The target was 3-hydroxyanthranilate 3,4-dioxygenase from Araneoidea, possibly a single domain of it: MIKLEGIYQSSTKQFWGQIYVLGKGVHKPDADVPETFLWQIEGESAIKVNEKNYELLQNQTMLIPAGERYLLQADHKSRILSVVMNPV

The starting design was an 87-residue minibinder: MSKLEKKAIKLLKKGIKEAKKNGGTASKEIVKKIIKSLKEVRKELQKKGENKDLEDLATAIINHLENYGSSERFLEYAVFLVEQFAQ

This is the structural model for those sequences.
């Protein structure tokens, strides 16, 4: 299960960010995936993007292109910020 | 927002302008200035013991710039986040 912490929006509402608090397991975003920026705030996550595996250590970032689905995996508590940019 | 934080935001925005003009990435010169500015922000926050999230964000941005470079898209996300956490 993914728990949500904090919501961040730019004044123009072009950017929207949300912190996910992940427990142990595999976590899948609920919606179609726009371009997504990830910042690993606390802990570590493994990320699978189109059959490729990546690791995010604390204070690492990753940019996932729009239309690429991803899965997050955590072995311990993980806090990760997800930011999307809406085209205008 | 502190003067150092405002300076960092201005440099990040300058990097965005350079990236737009130079085919998607900012010059190494502006990236060095951005990194130096973010290190100054981080040092000030460490000294004051304030805003751990912004301190960690500065580290995350520096890590990205050092390992992956300075795409326009990354710099836009960086500006958004610094503005959010510098409030």
């Amino acid at each position: 299960m993914i728990k949500l912490e904090g919501i961040y929006q730019s004044s123009t509402k072009q950017f929207w960010g949300q912190i996910y608090v992940l427990g142990k397991g595999v976590h899948k975003p609920d919606a179609d995936v726009p371009e997504t920026f990830l910042w690993q705030i606390e802990g570590e996550s493994a990320i699978k993007v189109n059959e490729k595996n990546y690791e995010l250590l604390q204070n690492q970032t990753m940019l996932i292109p729009a239309g690429e689905r991803y899965l997050l995996q955590a072995d311990h508590k993980s806090r990760i910020l997800s930011v999307v940019m809406n085209p205008v | 927002m502190s003067k150092l934080e405002k300076k960092a935001i201005k440099l990040l925005k300058k990097g965005i302008k350079e990236a737009k003009k130079n085919g998607g990435t900012a010059s190494k010169e502006i990236v060095k200035k951005i990194i130096k500015s973010l290190k100054e922000v981080r040092k000030e926050l460490q000294k004051k013991g304030e805003n751990k999230d912004l301190e960690d964000l500065a580290t995350a941005i520096i890590n990205h710039l050092e390992n992956y470079g300075s795409s326009e898209r990354f710099l836009e996300y960086a500006v958004f986040l610094v503005e959010q956490f510098a409030q």

The site lay mainly on the target's strands, where Y8, F15, F37, W39, L63, V83 and M85 formed a largely hydrophobic surface alongside the polar E35, N59 and T61. The binder covered it with its third and fourth helices. All structures and binding outcomes here were computed by a predictive model, and none was measured. Each round altered the incumbent, the best design up to that point, and was compared with it.

Round 1 tried A60->S/R73->H. The binder's A60, in helix 3, sat against target W39 and N59, while R73, in helix 4, formed a salt bridge with E35 and touched M85. The variant was predicted to bind worse. S60 added hydrogen bonds to W39 and N59, but H73 reduced the salt bridge to a hydrogen bond, and binder N63 and Q84 lost their bonds to the target backbone. These losses may have outweighed the gains, though neither replacement was tested alone.

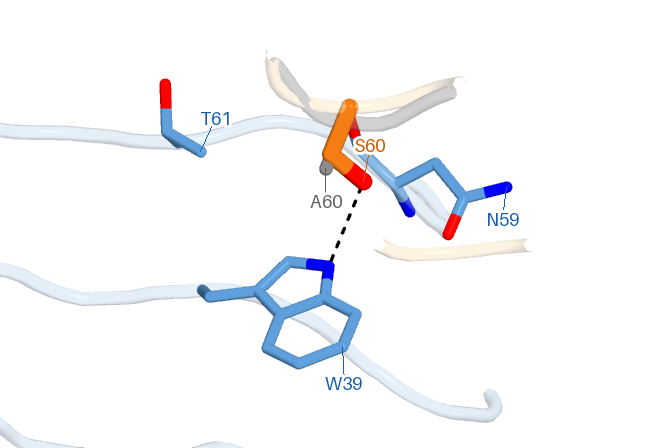
A60->S beside target W39, N59 and T61, with the old side chain gray, the new one orange and target residues blue. In every panel, a dashed line is a polar contact in that particular model; some don't hold up in repeat predictions, and the text doesn't count them.

Round 2 made T59->S in helix 3, where the threonine rested on target N59. Predicted binding was worse. Serine hardly reached N59, and binder N63 lost its bond to that residue's backbone, so threonine's methyl group probably helped seat the helix.

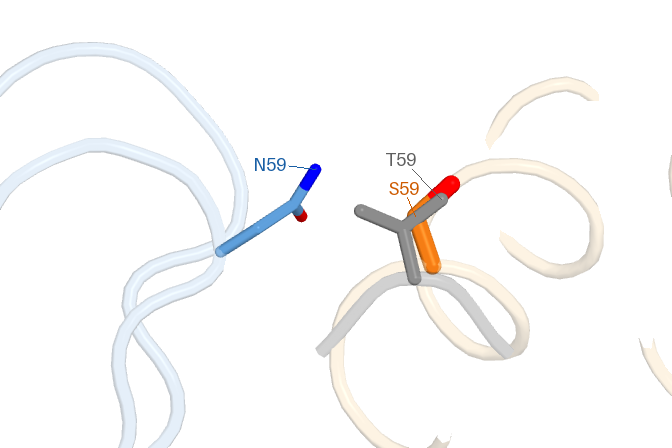
T59->S beside target N59.

In round 3, L81->F replaced a helix 4 leucine that lay against F37, V83 and the target's own L81. This design was predicted to bind far worse, and the model could not place it reliably. The rigid ring was probably too bulky for the space leucine filled.

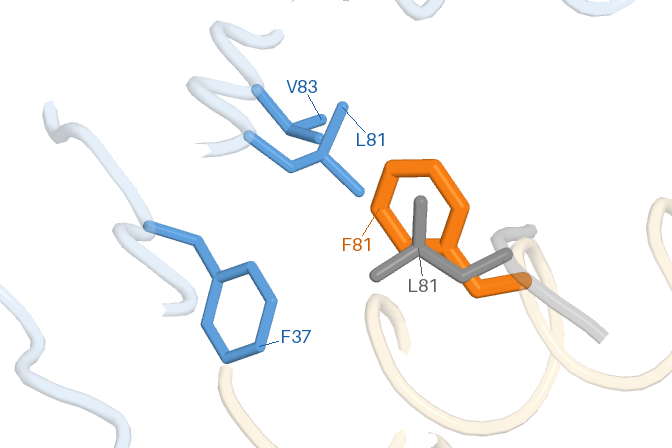
L81->F with target F37, L81 and V83.

Round 4 combined D56->M/Q84->E. Binder D56, in helix 3, only grazed target W39 and N59. Q84, in helix 4, leaned on Y8 and hydrogen-bonded to the backbone of Q9. The pair was predicted to bind worse. M56 reached I41 and bonded to N59 through its backbone, but binder T59 and N63 lost their hold on N59. E84 kept Y8 and gave up the Q9 bond, perhaps because a carboxylate cannot donate a hydrogen bond. Either replacement could have been responsible.

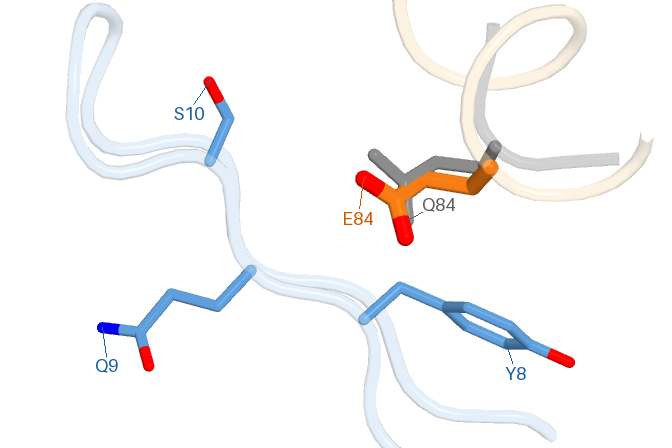
Q84->E near target Y8, Q9 and S10.

Round 5 tried Q84->R, replacing the same glutamine that touched target Y8 and Q9. The design was predicted to bind better and became the incumbent. R84 stayed against Y8 and hydrogen-bonded both to it and to the backbone of K3. Elsewhere, binder E76 gained a salt bridge with K13, R73 a bond to the M85 backbone and F85 a contact with I2, while Y77 and F80 shed some packing. Arginine's reach may have helped engage the target's N-terminus, although the gain could also have come from the wider rearrangement.

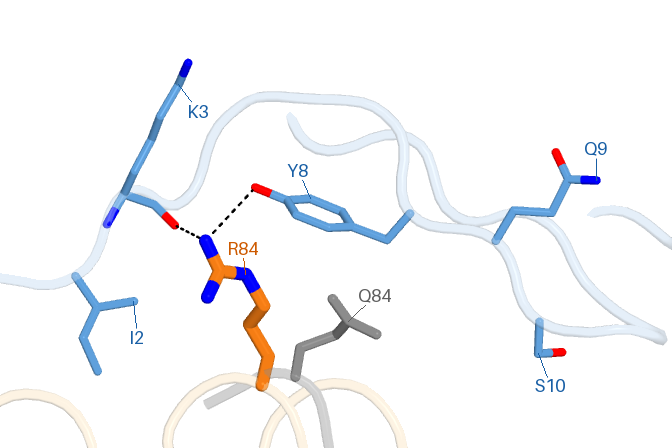
Q84->R with target I2, K3, Y8, Q9 and S10.

Round 6 paired N63->H/R73->E. Binder N63, in helix 3, bonded to the backbone of target N59, and R73 held both E35 and M85. The prediction was for far worse binding, with no dependable arrangement of the complex. Putting a negative charge next to E35 was a plausible cause, but the histidine may also have contributed.

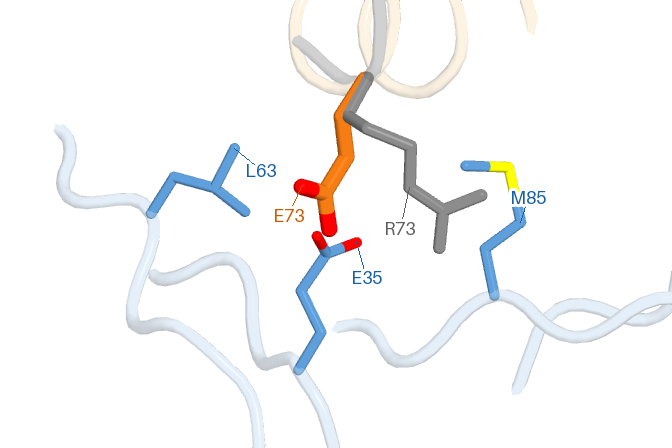
R73->E, laid onto the earlier design's pose, with target E35, L63 and M85.

Round 7 made D53->I in helix 3, where the aspartate now hydrogen-bonded to the backbone of target I2. The variant was predicted to bind worse. Isoleucine settled against W39 and helix 4 gained some packing, but binder R84 and F85 lost their contacts with K3 and I2, and R73 its bond to the M85 backbone. Aspartate seemed to tether the target's N-terminus in a way that a hydrocarbon side chain could not.

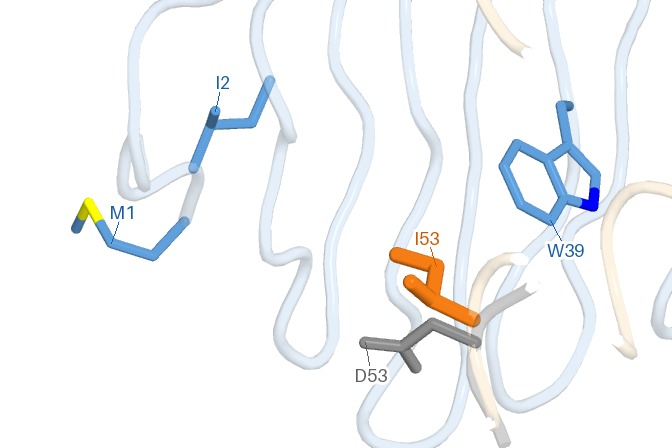
D53->I near target M1, I2 and W39.

Round 8 introduced E55->A/F85->L. Binder E55, in helix 3, had no lasting contact with the target, while F85, in helix 4, touched I2, L4 and W39. Binding was predicted to be better, and both replacements were carried forward. A55 stayed clear of the target and L85 kept only W39. Binder D53 gained a bond to the M1 backbone, Y77 packed against F15 and F80 against L4, while R84 lost its K3 bond. The smaller leucine may have let its neighbors settle, but its effect could not be separated from the alanine's.

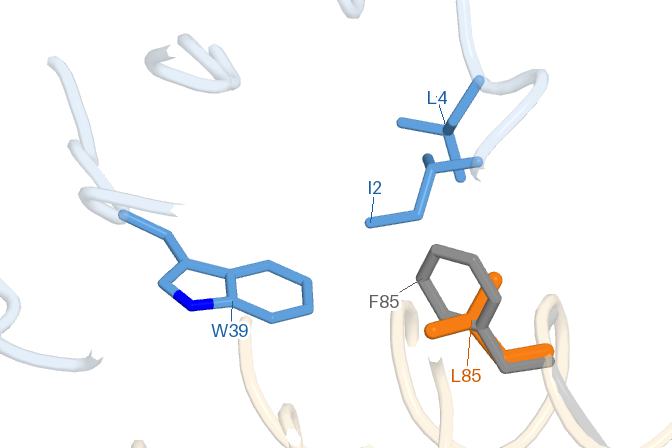
F85->L with target I2, L4 and W39.

In round 9, S70->A changed a binder loop residue that made no consistent contact with the target. This variant was predicted to bind better and took over as incumbent. Alanine made no steady contact either. Binder R84 recovered its K3 bond, the backbone of Q87 also bonded to K3, and L85 reached L4, while D53 let go of I2 and Y77 of the M85 backbone. Any benefit was presumably indirect, perhaps through the loop's shape.

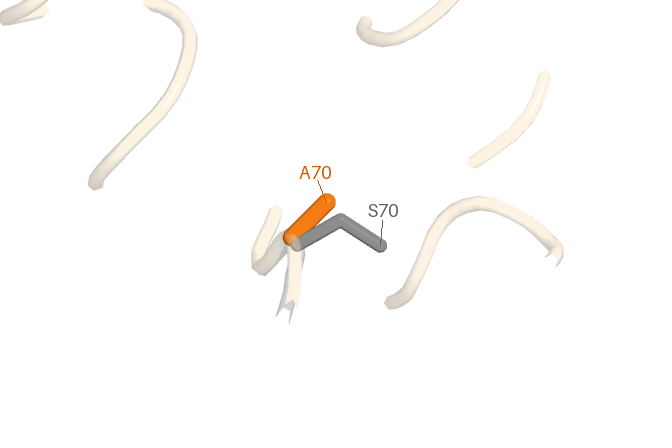
S70->A, with no target residue close enough to be drawn.

Round 10 tried T59->H on the threonine that packed against target N59. Far worse binding was predicted. Histidine hydrogen-bonded to N59 in place of that packing, and binder R84 and Q87 both lost K3. Taken with the serine result, this suggested that threonine's compact, branched shape mattered more than an extra polar bond.

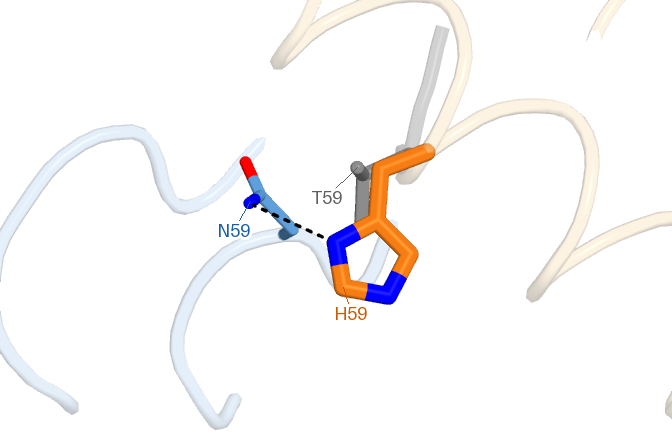
T59->H beside target N59.

Round 11 made R84->K, where arginine lay against target L4 and Y8 and bonded to the backbone of K3. The lysine design was predicted to bind worse. It kept the packing, but neither it nor binder Q87 bonded to K3. Positive charge alone was apparently no substitute for arginine's longer, flat-ended side chain.

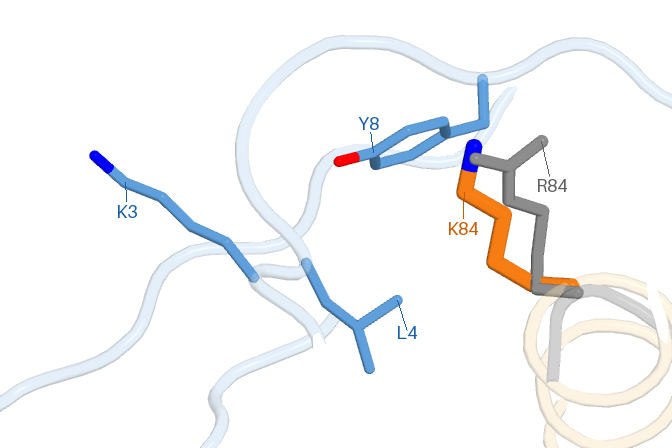
R84->K with target K3, L4 and Y8.

Round 12 tested Y77->F in helix 4. The tyrosine hydrogen-bonded to target E35 and packed against it as well as F37, L63, V83, V84 and M85. The replacement was predicted to bind far worse. Phenylalanine kept most of the hydrophobic contacts and touched F15, but lost E35 and V84. Since only a hydroxyl had been removed, its bond to E35 was probably a key anchor.

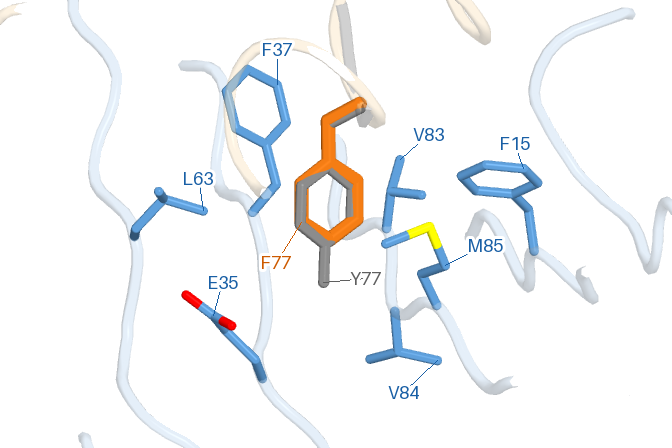
Y77->F among target F15, E35, F37, L63, V83, V84 and M85.

Round 13 combined L57->K/Y77->W, changing a helix 3 leucine that rested on target W39 and the tyrosine bonded to E35. The model predicted far worse binding and found no trustworthy placement. Tryptophan was larger and lacked the hydroxyl, while lysine brought a charge to a hydrophobic contact. Either might have disrupted the fit.

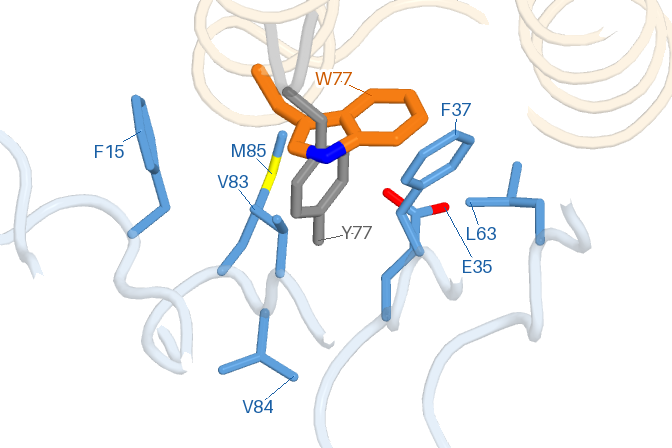
Y77->W among target F15, E35, F37, L63, V83, V84 and M85.

Round 14 made R84->Q, restoring the starting residue in place of the arginine that touched target K3, L4 and Y8. Predicted binding was about the same, and arginine stayed. Glutamine kept L4 and Y8, but the bonds to K3 disappeared and binder L81 lost L4. Meanwhile D53 regained I2, and Y77 its bond to the M85 backbone. These contacts, which had not returned with lysine, may have compensated. Arginine's earlier advantage thus seemed to depend on the surrounding sequence.

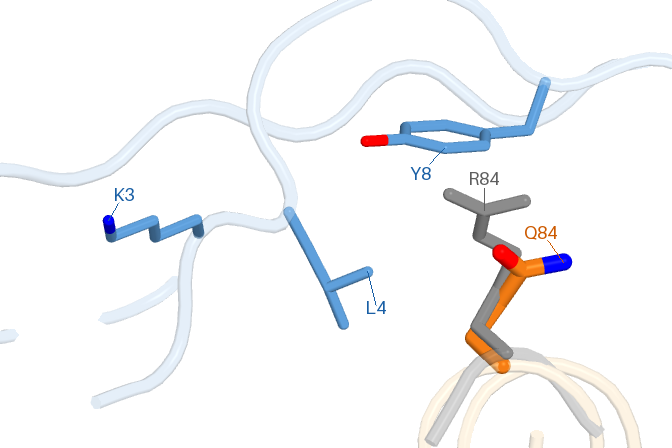
R84->Q with target K3, L4 and Y8.

Round 15 tried A60->I/E76->M. Binder A60 sat against target W39 and N59, and E76, in helix 4, touched M85 and formed a salt bridge with K13. The combination was predicted to bind far worse, and its position on the target was uncertain. Isoleucine may have crowded a tight spot, and methionine could not pair with K13, but their shares were unknown.

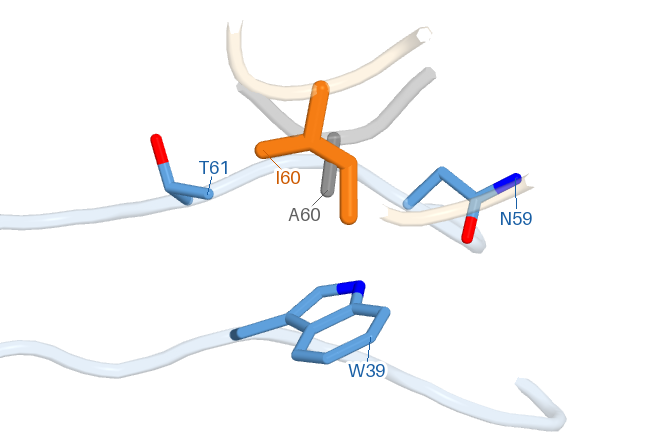
A60->I near target W39, N59 and T61.

Round 16 made E76->Q alone, at the glutamate that touched target K13 and M85. This was predicted to bind worse. Glutamine kept M85 but lost K13 entirely. The two side chains are similar in size, so the missing charge was the likely reason.

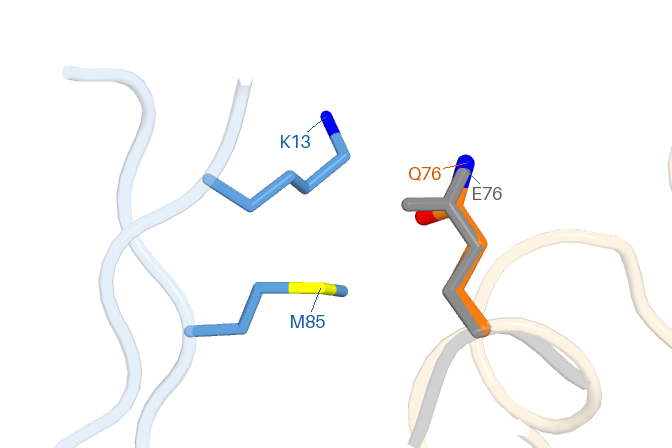
E76->Q with target K13 and M85.

In round 17, I30->L changed a residue in the binder's helix 2 with no regular target contact. The design was predicted to bind about as well as the incumbent, which was retained. Leucine also stayed off the interface, and the similar hydrophobic side chain was apparently tolerated.

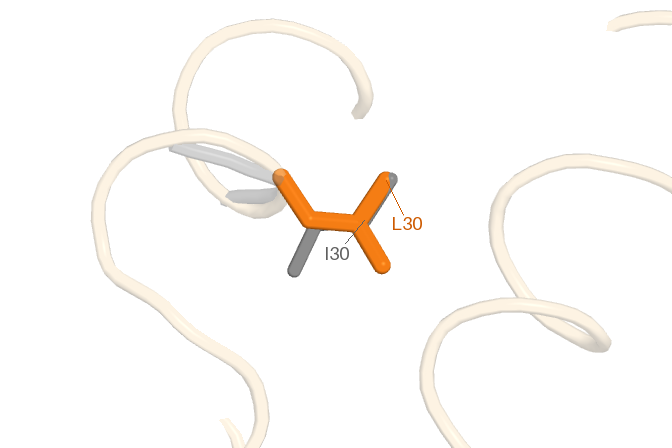
I30->L, with no target residue near enough to be drawn.

Round 18 paired S71->G/R73->L. Binder S71, in a loop, just brushed target L63, while R73 touched M85 and formed its salt bridge with E35. Binding was predicted to be far worse. G71 had no steady contact, L73 only skimmed E35, L63 and M85, and binder R84 and Q87 lost K3. The missing salt bridge was a likely contributor, though glycine may also have loosened the loop.

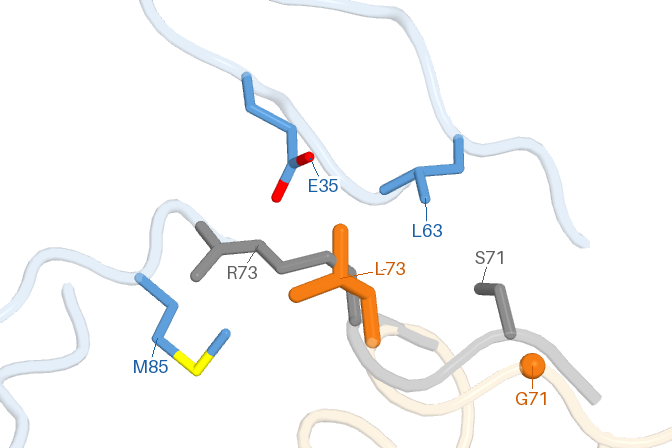
R73->L and S71->G near target E35, L63 and M85.

The best design overall came from round 9 and carried E55->A/S70->A/Q84->R/F85->L. It was predicted to bind far better than the start, with a confidently modelled interface. Its sequence was: MSKLEKKAIKLLKKGIKEAKKNGGTASKEIVKKIIKSLKEVRKELQKKGENKDLADLATAIINHLENYGASERFLEYAVFLVERLAQ

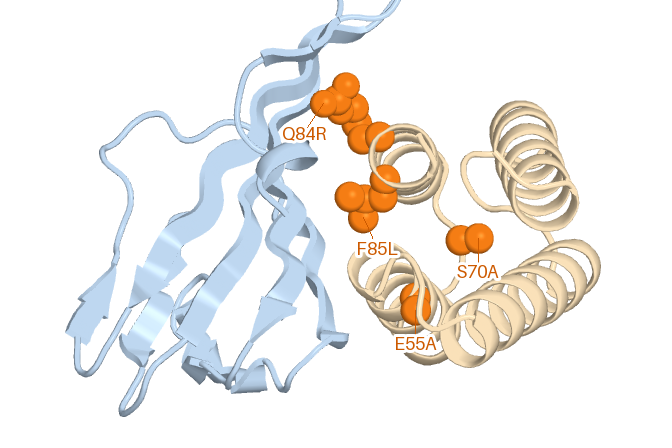
The final complex, with the target pale blue, the binder pale orange and side chains that differ from the start as orange spheres.

The predictions favored a hydrophobic face on helix 4, flanked by matched charges. Binder position 77 called for tyrosine, with its ring against target F37, L63, V83 and M85 and its hydroxyl on E35. Position 81 preferred leucine to phenylalanine. F74 and F80, never varied, covered target F37 and the Y8, F15 and V83 patch respectively. Glutamate at 76 suited K13, and arginine at 73 appeared to suit E35, although it was only ever replaced alongside another residue. At 84, arginine or glutamine served beside L4 and Y8, with lysine less favored.

On helix 3, the models preferred threonine at 59 against target N59 and aspartate at 53 by the target's N-terminus. The best design also kept L57 and the small A60 against W39, and the hydrogen bonds from N63 and H64 to N59 and T61. Alanine at 70 was favored without touching the target, and leucine at 85 together with alanine at 55. The predictions argued against enlarging closely packed residues, removing the partners of E35 or K13, and giving up existing packing for a new hydrogen bond.